The surface this nanobody covers on its target, an HD domain-containing protein from Pseudonocardiaceae, is a patch of helices and loops rich in arginine, with a tryptophan and a few aspartates mixed in.

Target sequence: MTSYTPETDIVTWAYDVARDHLAEPLPRRWTHVRGVVELAREVAPVVADDPDMLIAAAALHDIGWSPAIRRSTLPALDAARRLEQLDAPARLVGLVANYDFASLEARYRGLAEEHARYADERTPTRDALWYCDLRVGPDGQRMTVSERFAELFVRYAADTVGKEWFAEAEPELRAACDRTDALLTAT

Starting nanobody: QVQLVESGGGSVQAGGSLRLSCAASGSTSSLYIMGWFRQAPGKEREGVAALFTFDGSTYYANSVKGRFTVSLDNAKNTVYLQMNSLKPEDTALYYCAADYDYNYSVFSPGQYTYWGQGTQVTVSA

Computed backbone of the complex, before any changes:
């Protein structure tokens, strides 16, 4: 596992780090992440001020699920801590730490103090990261945002903490996706 | 890779109790979720109970809530299903399931990669 340096191609590095954490232990999640990266490559030139930053964040957003680094109930927090250990750029760490409204999930998981150090930039790049994750299903399939939310509703029906988080998060998750769609169609 | 072997099934009168065991072997330390499913003749397999291994959180189908308890013995790599106040409607083949990841509902069969062979529970009136 190679630390990031200024000479590093951030997209290649991020993809290799993500593959090292996910491909063997969590192959379905790796397939999902590859689908998210593919969509990020498509949208980044239109919506992101630094396309490579968005693509790198897409590759890395789920590494906290890896058994190698999983330590808490919040994968975004565990991913952020691993990226700090690898000397990742602070912006990349913040994007990954805050994917899919993870700051709100931190409250529901009792991890708000630990998570508070990771700033949410609240930019088109951040919205696009959420959009890409929410447009790609667990098996890497492209889905509409509405189809994905229906799937998440079913997933969390029995997961009390996830259900409460999702109910509060959904309006902002949808708003982020709507803002991204607006940028993609404004030509 | 994980292998799962269920035991403890049998026949019991309504109102009775049974305890099912599921012994896990192989690469078990990284398991994230374990669950119990059941399938009655002519019906679809349905989720009964689930447990997240890292924090011990448990979830139950409404039809068994208050009657069934799932638990994990980490030292033995064994998950249990304690079934109390059994009803004839609980008659089914009971399966243990496990996965390293969490992608779908805890009660979806598609969530789980590893499955046991099943153990029969029969509840007579």
């Amino acid at each position: 596992m190679t630390s990031y340096t200024p000479e590093t191609d951030i997209v290649t590095w991020a993809y290799d780090v993500a593959r090292d954490h996910l491909a063997e232990p969590l192959p379905r999640r790796w397939t999902h992440v590859r689908g998210v990266v593919e969509l990020a490559r498509e949208v980044a030139p239109v919506v992101a001020d630094d396309p490579d930053m968005l693509i790198a964040a897409a590759a890395l957003h789920d590494i906290g699920w890896s058994p190698a680094i999983r330590r808490s109930t919040l994968p975004a927090l565990d991913a952020a801590r691993r990226l700090e250990q690898l000397d990742a750029p602070a912006r990349l760490v913040g994007l990954v730490a805050n994917y899919d409204f993870a700051s709100l999930e931190a409250r529901y998981r009792g991890l708000a103090e630990e998570h508070a150090r990771y700033a949410d930039e609240r930019t088109p790049t951040r919205d696009a990261l959420w959009y890409c994750d929410l447009r790609v299903g667990p098996d890497g399939q492209r889905m509409t945002v509405s189809e994905r939310f229906a799937e998440l509703f079913v997933r969390y029906a029995a997961d009390t903490v996830g259900k409460e988080w999702f109910a509060e998060a959904e309006p902002e998750l949808r708003a982020a996706c709507d803002r991204t769609d607006a940028l993609l169609t404004a030509t | 890779q994980v292998q799962l072997v269920e035991s403890g099934g049998g026949s019991v009168q309504a109102g009775g109790s049974l305890r099912l065991s599921c012994a896990a072997s192989g690469s078990t330390s990284s398991l994230y979720i374990m669950g119990w499913f059941r399938q009655a003749p002519g019906k679809e397999r349905e989720g009964v109970a689930a447990l997240f291994t890292f924090d011990g959180s448990t979830y139950y189908a409404n039809s068994v809530k208050g009657r069934f308890t799932v638990s994990l013995d980490n030292a033995k790599n064994t998950v249990y299903l304690q079934m109390n106040s059994l009803k004839p409607e609980d008659t089914a083949l009971y399966y243990c399931a496990a996965d390293y990841d969490y992608n779908y509902s805890v009660f979806s069969p598609g969530q789980y990669t590893y499955w046991g062979q099943g153990t029969q529970v029969t509840v007579s009136a």

Residues are numbered sequentially along each chain, without an antibody numbering scheme. All structures and binding effects here were computed from modelled interfaces, and none was measured.

At the start, the binder's CDR3 lay across target R28, R29, W65 and R155 and reached P138 and D139. CDR1 met the target loop around P67 and R70, while CDR2 touched target T73, A158 and D159. Each design added mutations to the best sequence so far, the template, and was compared with it.

## Design 1: Y102Q/Y104L

The predicted binding call for Y102Q/Y104L was a large loss. In CDR3, Y102 had rested against target W65 and R155 and hydrogen-bonded to D159, while Y104 had touched target R28 and P138 and bonded to D139. Glutamine stayed near W65 and R155, but leucine met E151 instead. Both bonds to the aspartates vanished and the binder shifted, though neither mutation can be blamed alone.

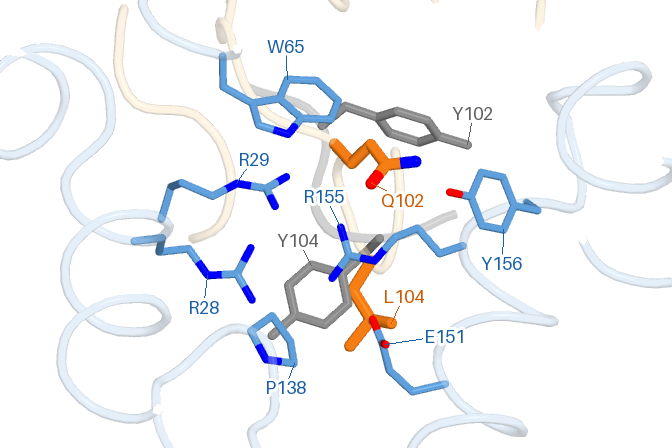
Y102Q/Y104L near target R28, W65, E151 and R155, with old side chains in gray, new ones in orange and target residues in blue. In every panel, a dashed line is a polar contact in that particular model; the description keeps to bonds found in a majority of the models.

## Design 2: S30G/Y102D

Carrying S30G/Y102D, the modelled complex appeared less stable than the template. Glycine in CDR1 kept a backbone hydrogen bond to target R70 but lost P67. D102 formed a salt bridge with target R155, yet gave up R29 and D159, and the binder's Y104 let go of target P138 and D139. The new charge pair apparently could not cover those losses.

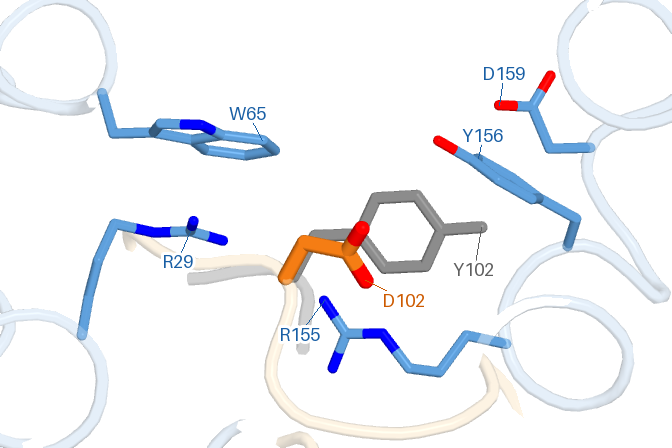
Y102D among target R29, W65, R155 and D159.

## Design 3: S30A/Y102W

If S30A/Y102W were made, binding would be expected to improve. Alanine preserved serine's contacts with target P67 and R70. Tryptophan lost the tyrosine's hydrogen bond to target D159 but spread across W65, R155, Y156 and D159, adding a backbone bond to R155. A broader ring plausibly suits these aromatic and arginine neighbours, although the two mutations were not separated. This became the template.

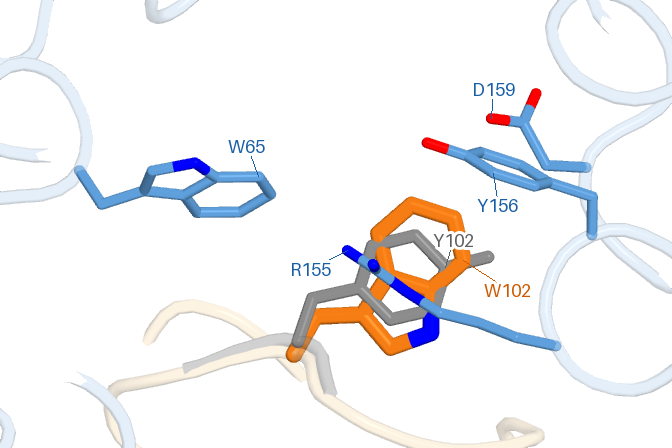
Y102W beside target W65, R155, Y156 and D159.

## Design 4: D101Q/G110E

For D101Q/G110E, the computed result was a large loss in binding relative to the template. In CDR3, D101 had touched target L26 and formed a salt bridge with R29, and G110 had made a backbone bond to target R28. The variant could not be placed reliably on the target. Losing the charge that paired with R29 is one possible cause.

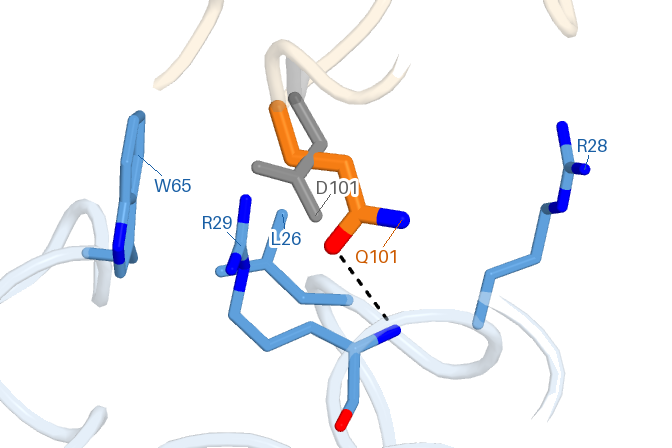
D101Q near target L26, R28, R29 and W65.

## Design 5: V106P/G110E

Predicted affinity for V106P/G110E went down. Proline touched target A158 as valine had, and E110 kept the backbone bond to target R28, so the contacts do not explain the drop. Both mutations could restrict the CDR3 backbone. Because G110E allowed a defined complex here, suspicion in the previous design leans toward D101Q.

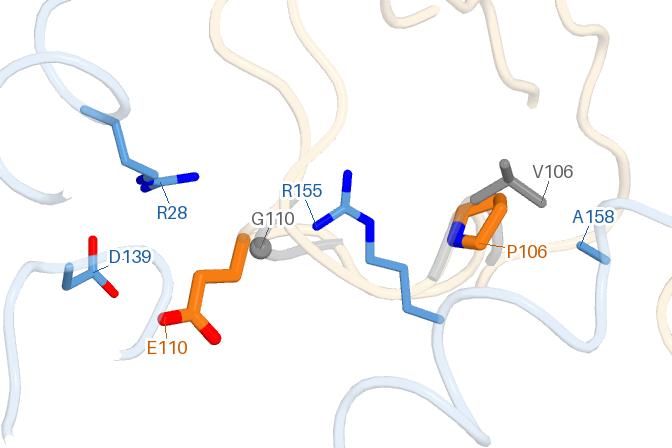
V106P/G110E near target R28, D139, R155 and A158.

## Design 6: W102N

W102N gave a much worse binder in the prediction. Asparagine hydrogen-bonded to target R29 and R155 and still touched W65, but no longer covered Y156 or D159. The binder shifted, and its Y32 lost target R70. This single mutation suggests that polar bonds cannot replace the large ring here.

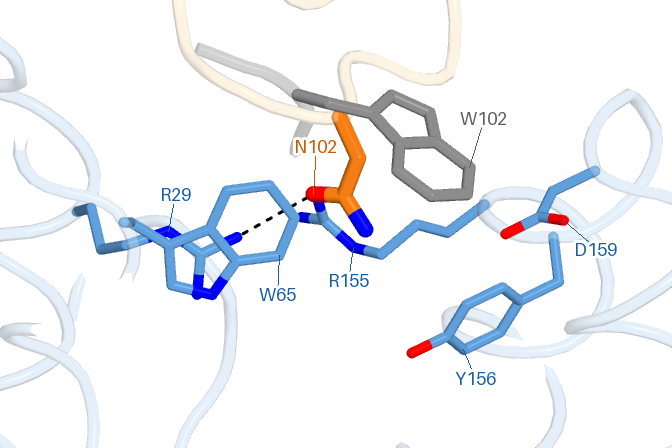
W102N among target R29, W65, R155, Y156 and D159.

## Design 7: W102G/N103L

The computed binding call for W102G/N103L was a loss. Glycine only grazed target R29, W65 and R155. Next door, leucine extended asparagine's contact with target R28 to R29 and P138 and made a backbone bond to R155. That wider reach seemingly did not make up for the missing ring.

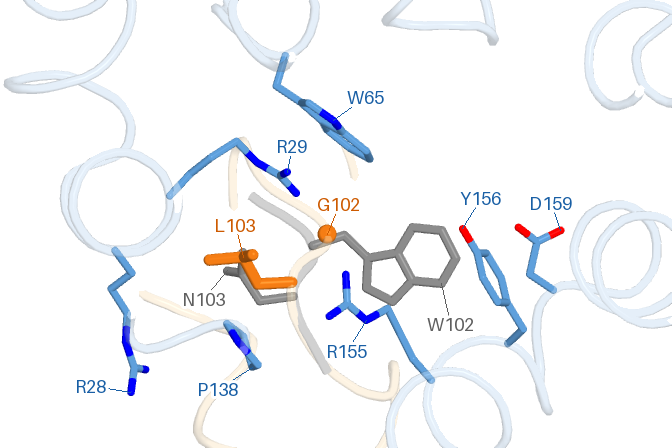
W102G/N103L near target R28, R29, W65, P138 and R155.

## Design 8: W102E/Y104M

With W102E/Y104M, the modelled complex looked far less stable than the template. Glutamate formed a salt bridge with target R155 but lost Y156 and D159. Methionine found no lasting partner where tyrosine had held target R28, P138 and D139. As with aspartate at 102, pairing with the arginine did not rescue the design.

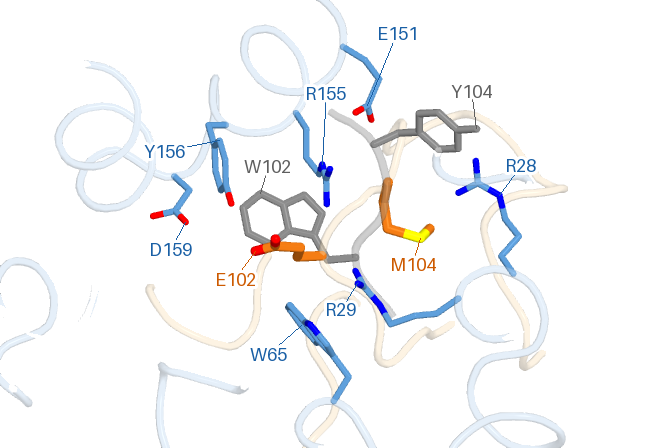
W102E/Y104M near target R28, W65, E151 and R155.

## Design 9: V106Y

Making V106Y would be expected to compromise binding severely. The CDR3 valine had sat against target A158, and with tyrosine no dependable arrangement of the complex emerged. The spot may be too tight for a ring.

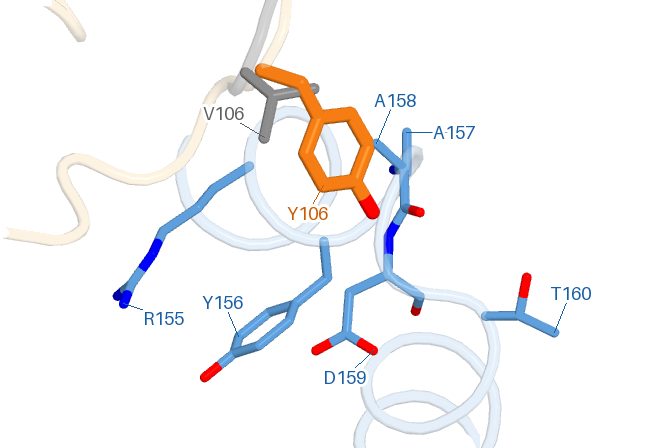
V106Y laid onto the earlier design's pose, near target R155, A157, A158 and D159.

## Design 10: N103Q

The N103Q variant came out below the template in predicted binding. Glutamine, one carbon longer, kept target R28 and also reached R29 and P138. The contacts offer no reason for the loss, a reminder that touching more of the target need not help.

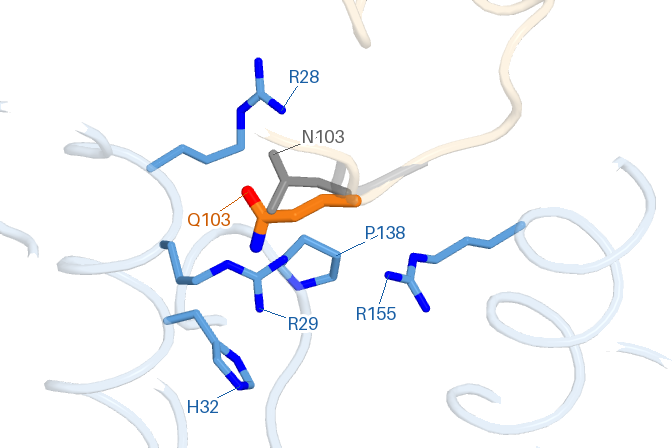
N103Q beside target R28, R29 and P138.

## Design 11: D55T

Predicted affinity for D55T went up. This CDR2 position only brushed target T73 before and after, but its surroundings changed. The binder's F52 gained target A158 and its F54 gained R71 and S72, while a few contacts went, including the backbone bond from binder G110 to target R28. Swapping the charge for a small, neutral side chain may have let CDR2 settle closer. D55T joined the template.

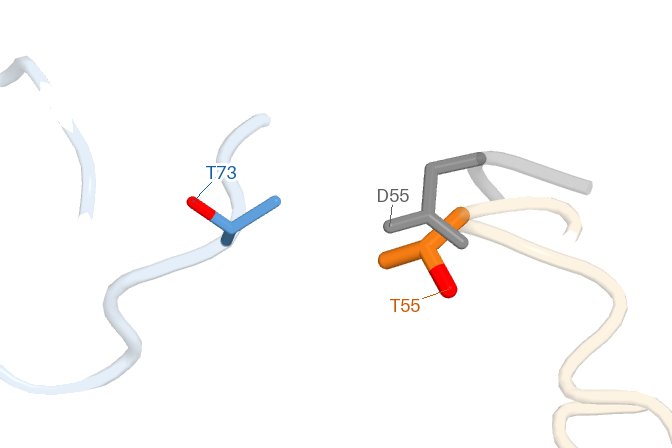
D55T next to target T73.

## Design 12: F52Y

F52Y: a far weaker binder, as modelled. In CDR2, phenylalanine had leaned on target A158, whereas tyrosine only skimmed D159. The binder's V106 also lost A158, and its Y59 lost target A157. The added hydroxyl probably fits poorly against this small nonpolar patch.

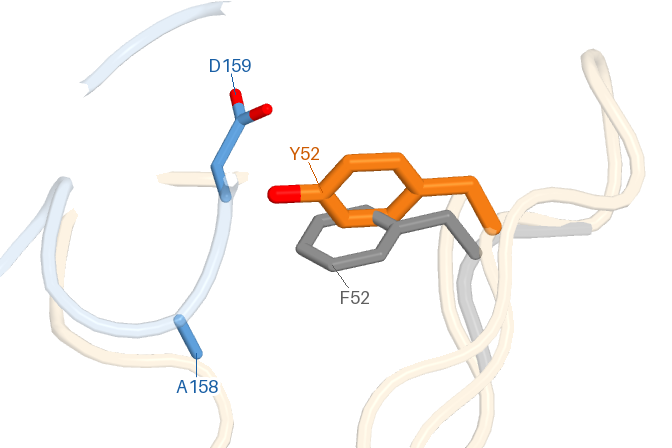
F52Y beside target A158 and D159.

## Design 13: W102G/N103L

On the template containing D55T, the predicted call for W102G/N103L was a large loss. Leucine again reached target R28, R29 and P138, while glycine left W65 and R155 almost uncovered and lost Y156 and D159. The change in CDR2 evidently did not make this pair tolerable.

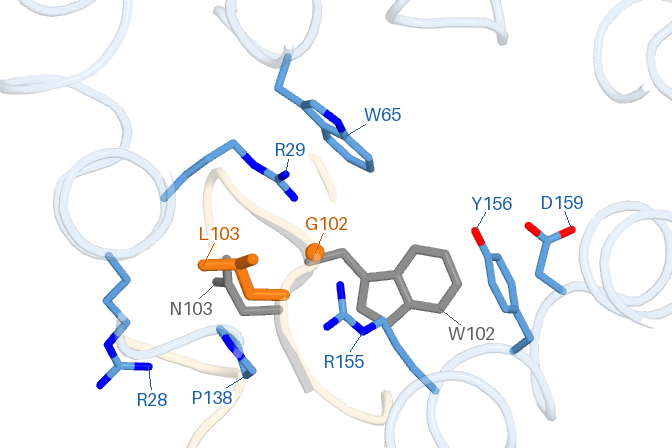
W102G/N103L among target R28, R29, W65, P138 and R155.

## Design 14: Y104G

Carrying Y104G, the computed complex appeared much less stable than the template. Tyrosine had lain against target R28, P138 and D139, with a hydrogen bond to the last. Without that side chain the binder had no well-defined position, which suggests that Y104 is an anchor.

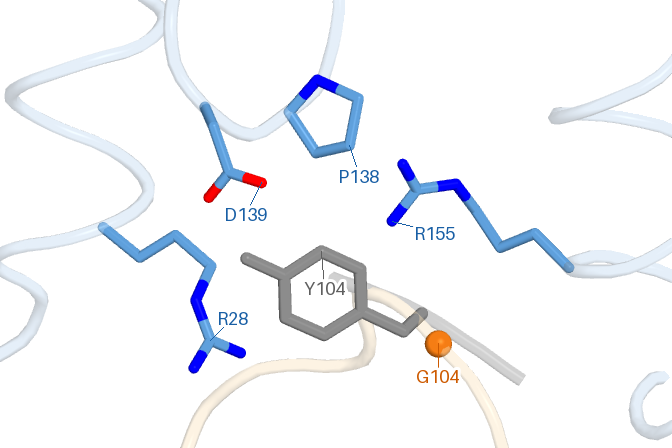
Y104G near target R28, P138, D139 and R155.

## Design 15: S105E

If S105E were made, predicted binding would be essentially untouched. The CDR3 serine had only fleeting contact with target V154 and R155. Glutamate settled against V154 but formed no salt bridge with R155, so its charge seems to have added little. The template kept serine.

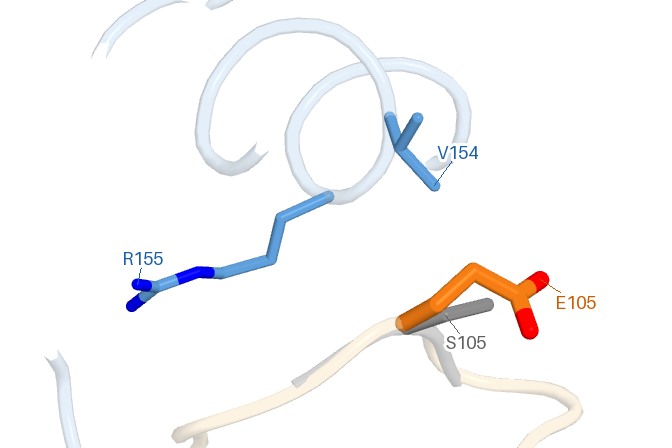
S105E beside target V154 and R155.

## Design 16: F52Y/F54Y

For F52Y/F54Y, modelled binding fell far below that of the template. Y54 traded target T73 for R70 and hydrogen-bonded to the backbone of R71 and S72. Y52 again lost target A158, as did the binder's V106. F52Y alone had already caused a large predicted loss, so the effect of F54Y remains open.

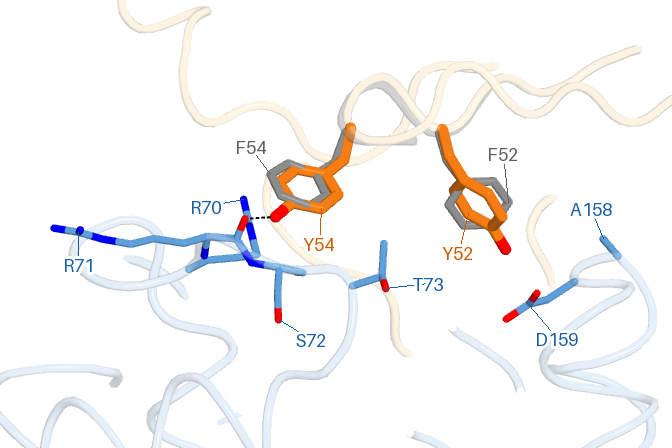
F52Y/F54Y near target R70, R71, S72, T73, A158 and D159.

## What this target wants

The best design was design 11, carrying S30A/D55T/Y102W. It was predicted to bind far better than the starting nanobody, with a confidently modelled interface.

Final nanobody: QVQLVESGGGSVQAGGSLRLSCAASGSTSALYIMGWFRQAPGKEREGVAALFTFTGSTYYANSVKGRFTVSLDNAKNTVYLQMNSLKPEDTALYYCAADYDWNYSVFSPGQYTYWGQGTQVTVSA

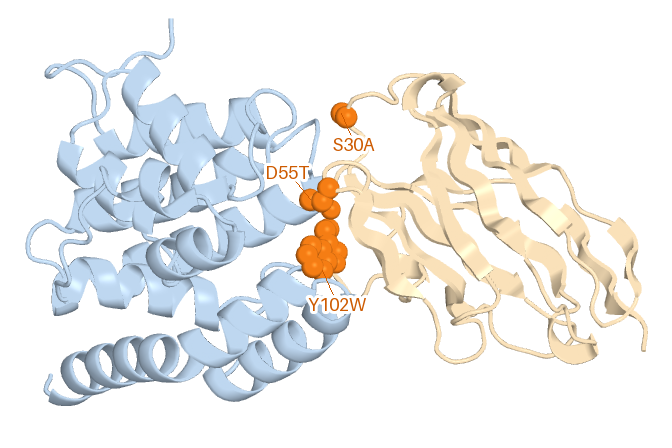
The final complex, with the target in pale blue, the binder in pale orange and side chains that differ from the start as orange spheres.

The predictions favor two aromatic anchors in the binder's CDR3: tryptophan at 102, across target W65, R155, Y156 and D159, and tyrosine at 104, against target R28 and P138 and bonded to D139. Around them, they favor keeping aspartate at 101 for the salt bridge to target R29, though it was never changed alone, and asparagine at 103.

At target A158, the models prefer nonpolar side chains that fit, namely the binder's F52 and V106. Along the target loop from P67 to T73, the best design used A30, Y32 and F54, with neutral threonine at 55 favored over aspartate. Binder position 105 accepted either serine or glutamate.

The predictions argue against tyrosine at 52 or 106, longer side chains at 103, and giving up either CDR3 anchor. Despite the target's many arginines, no design that added an acidic residue improved predicted binding.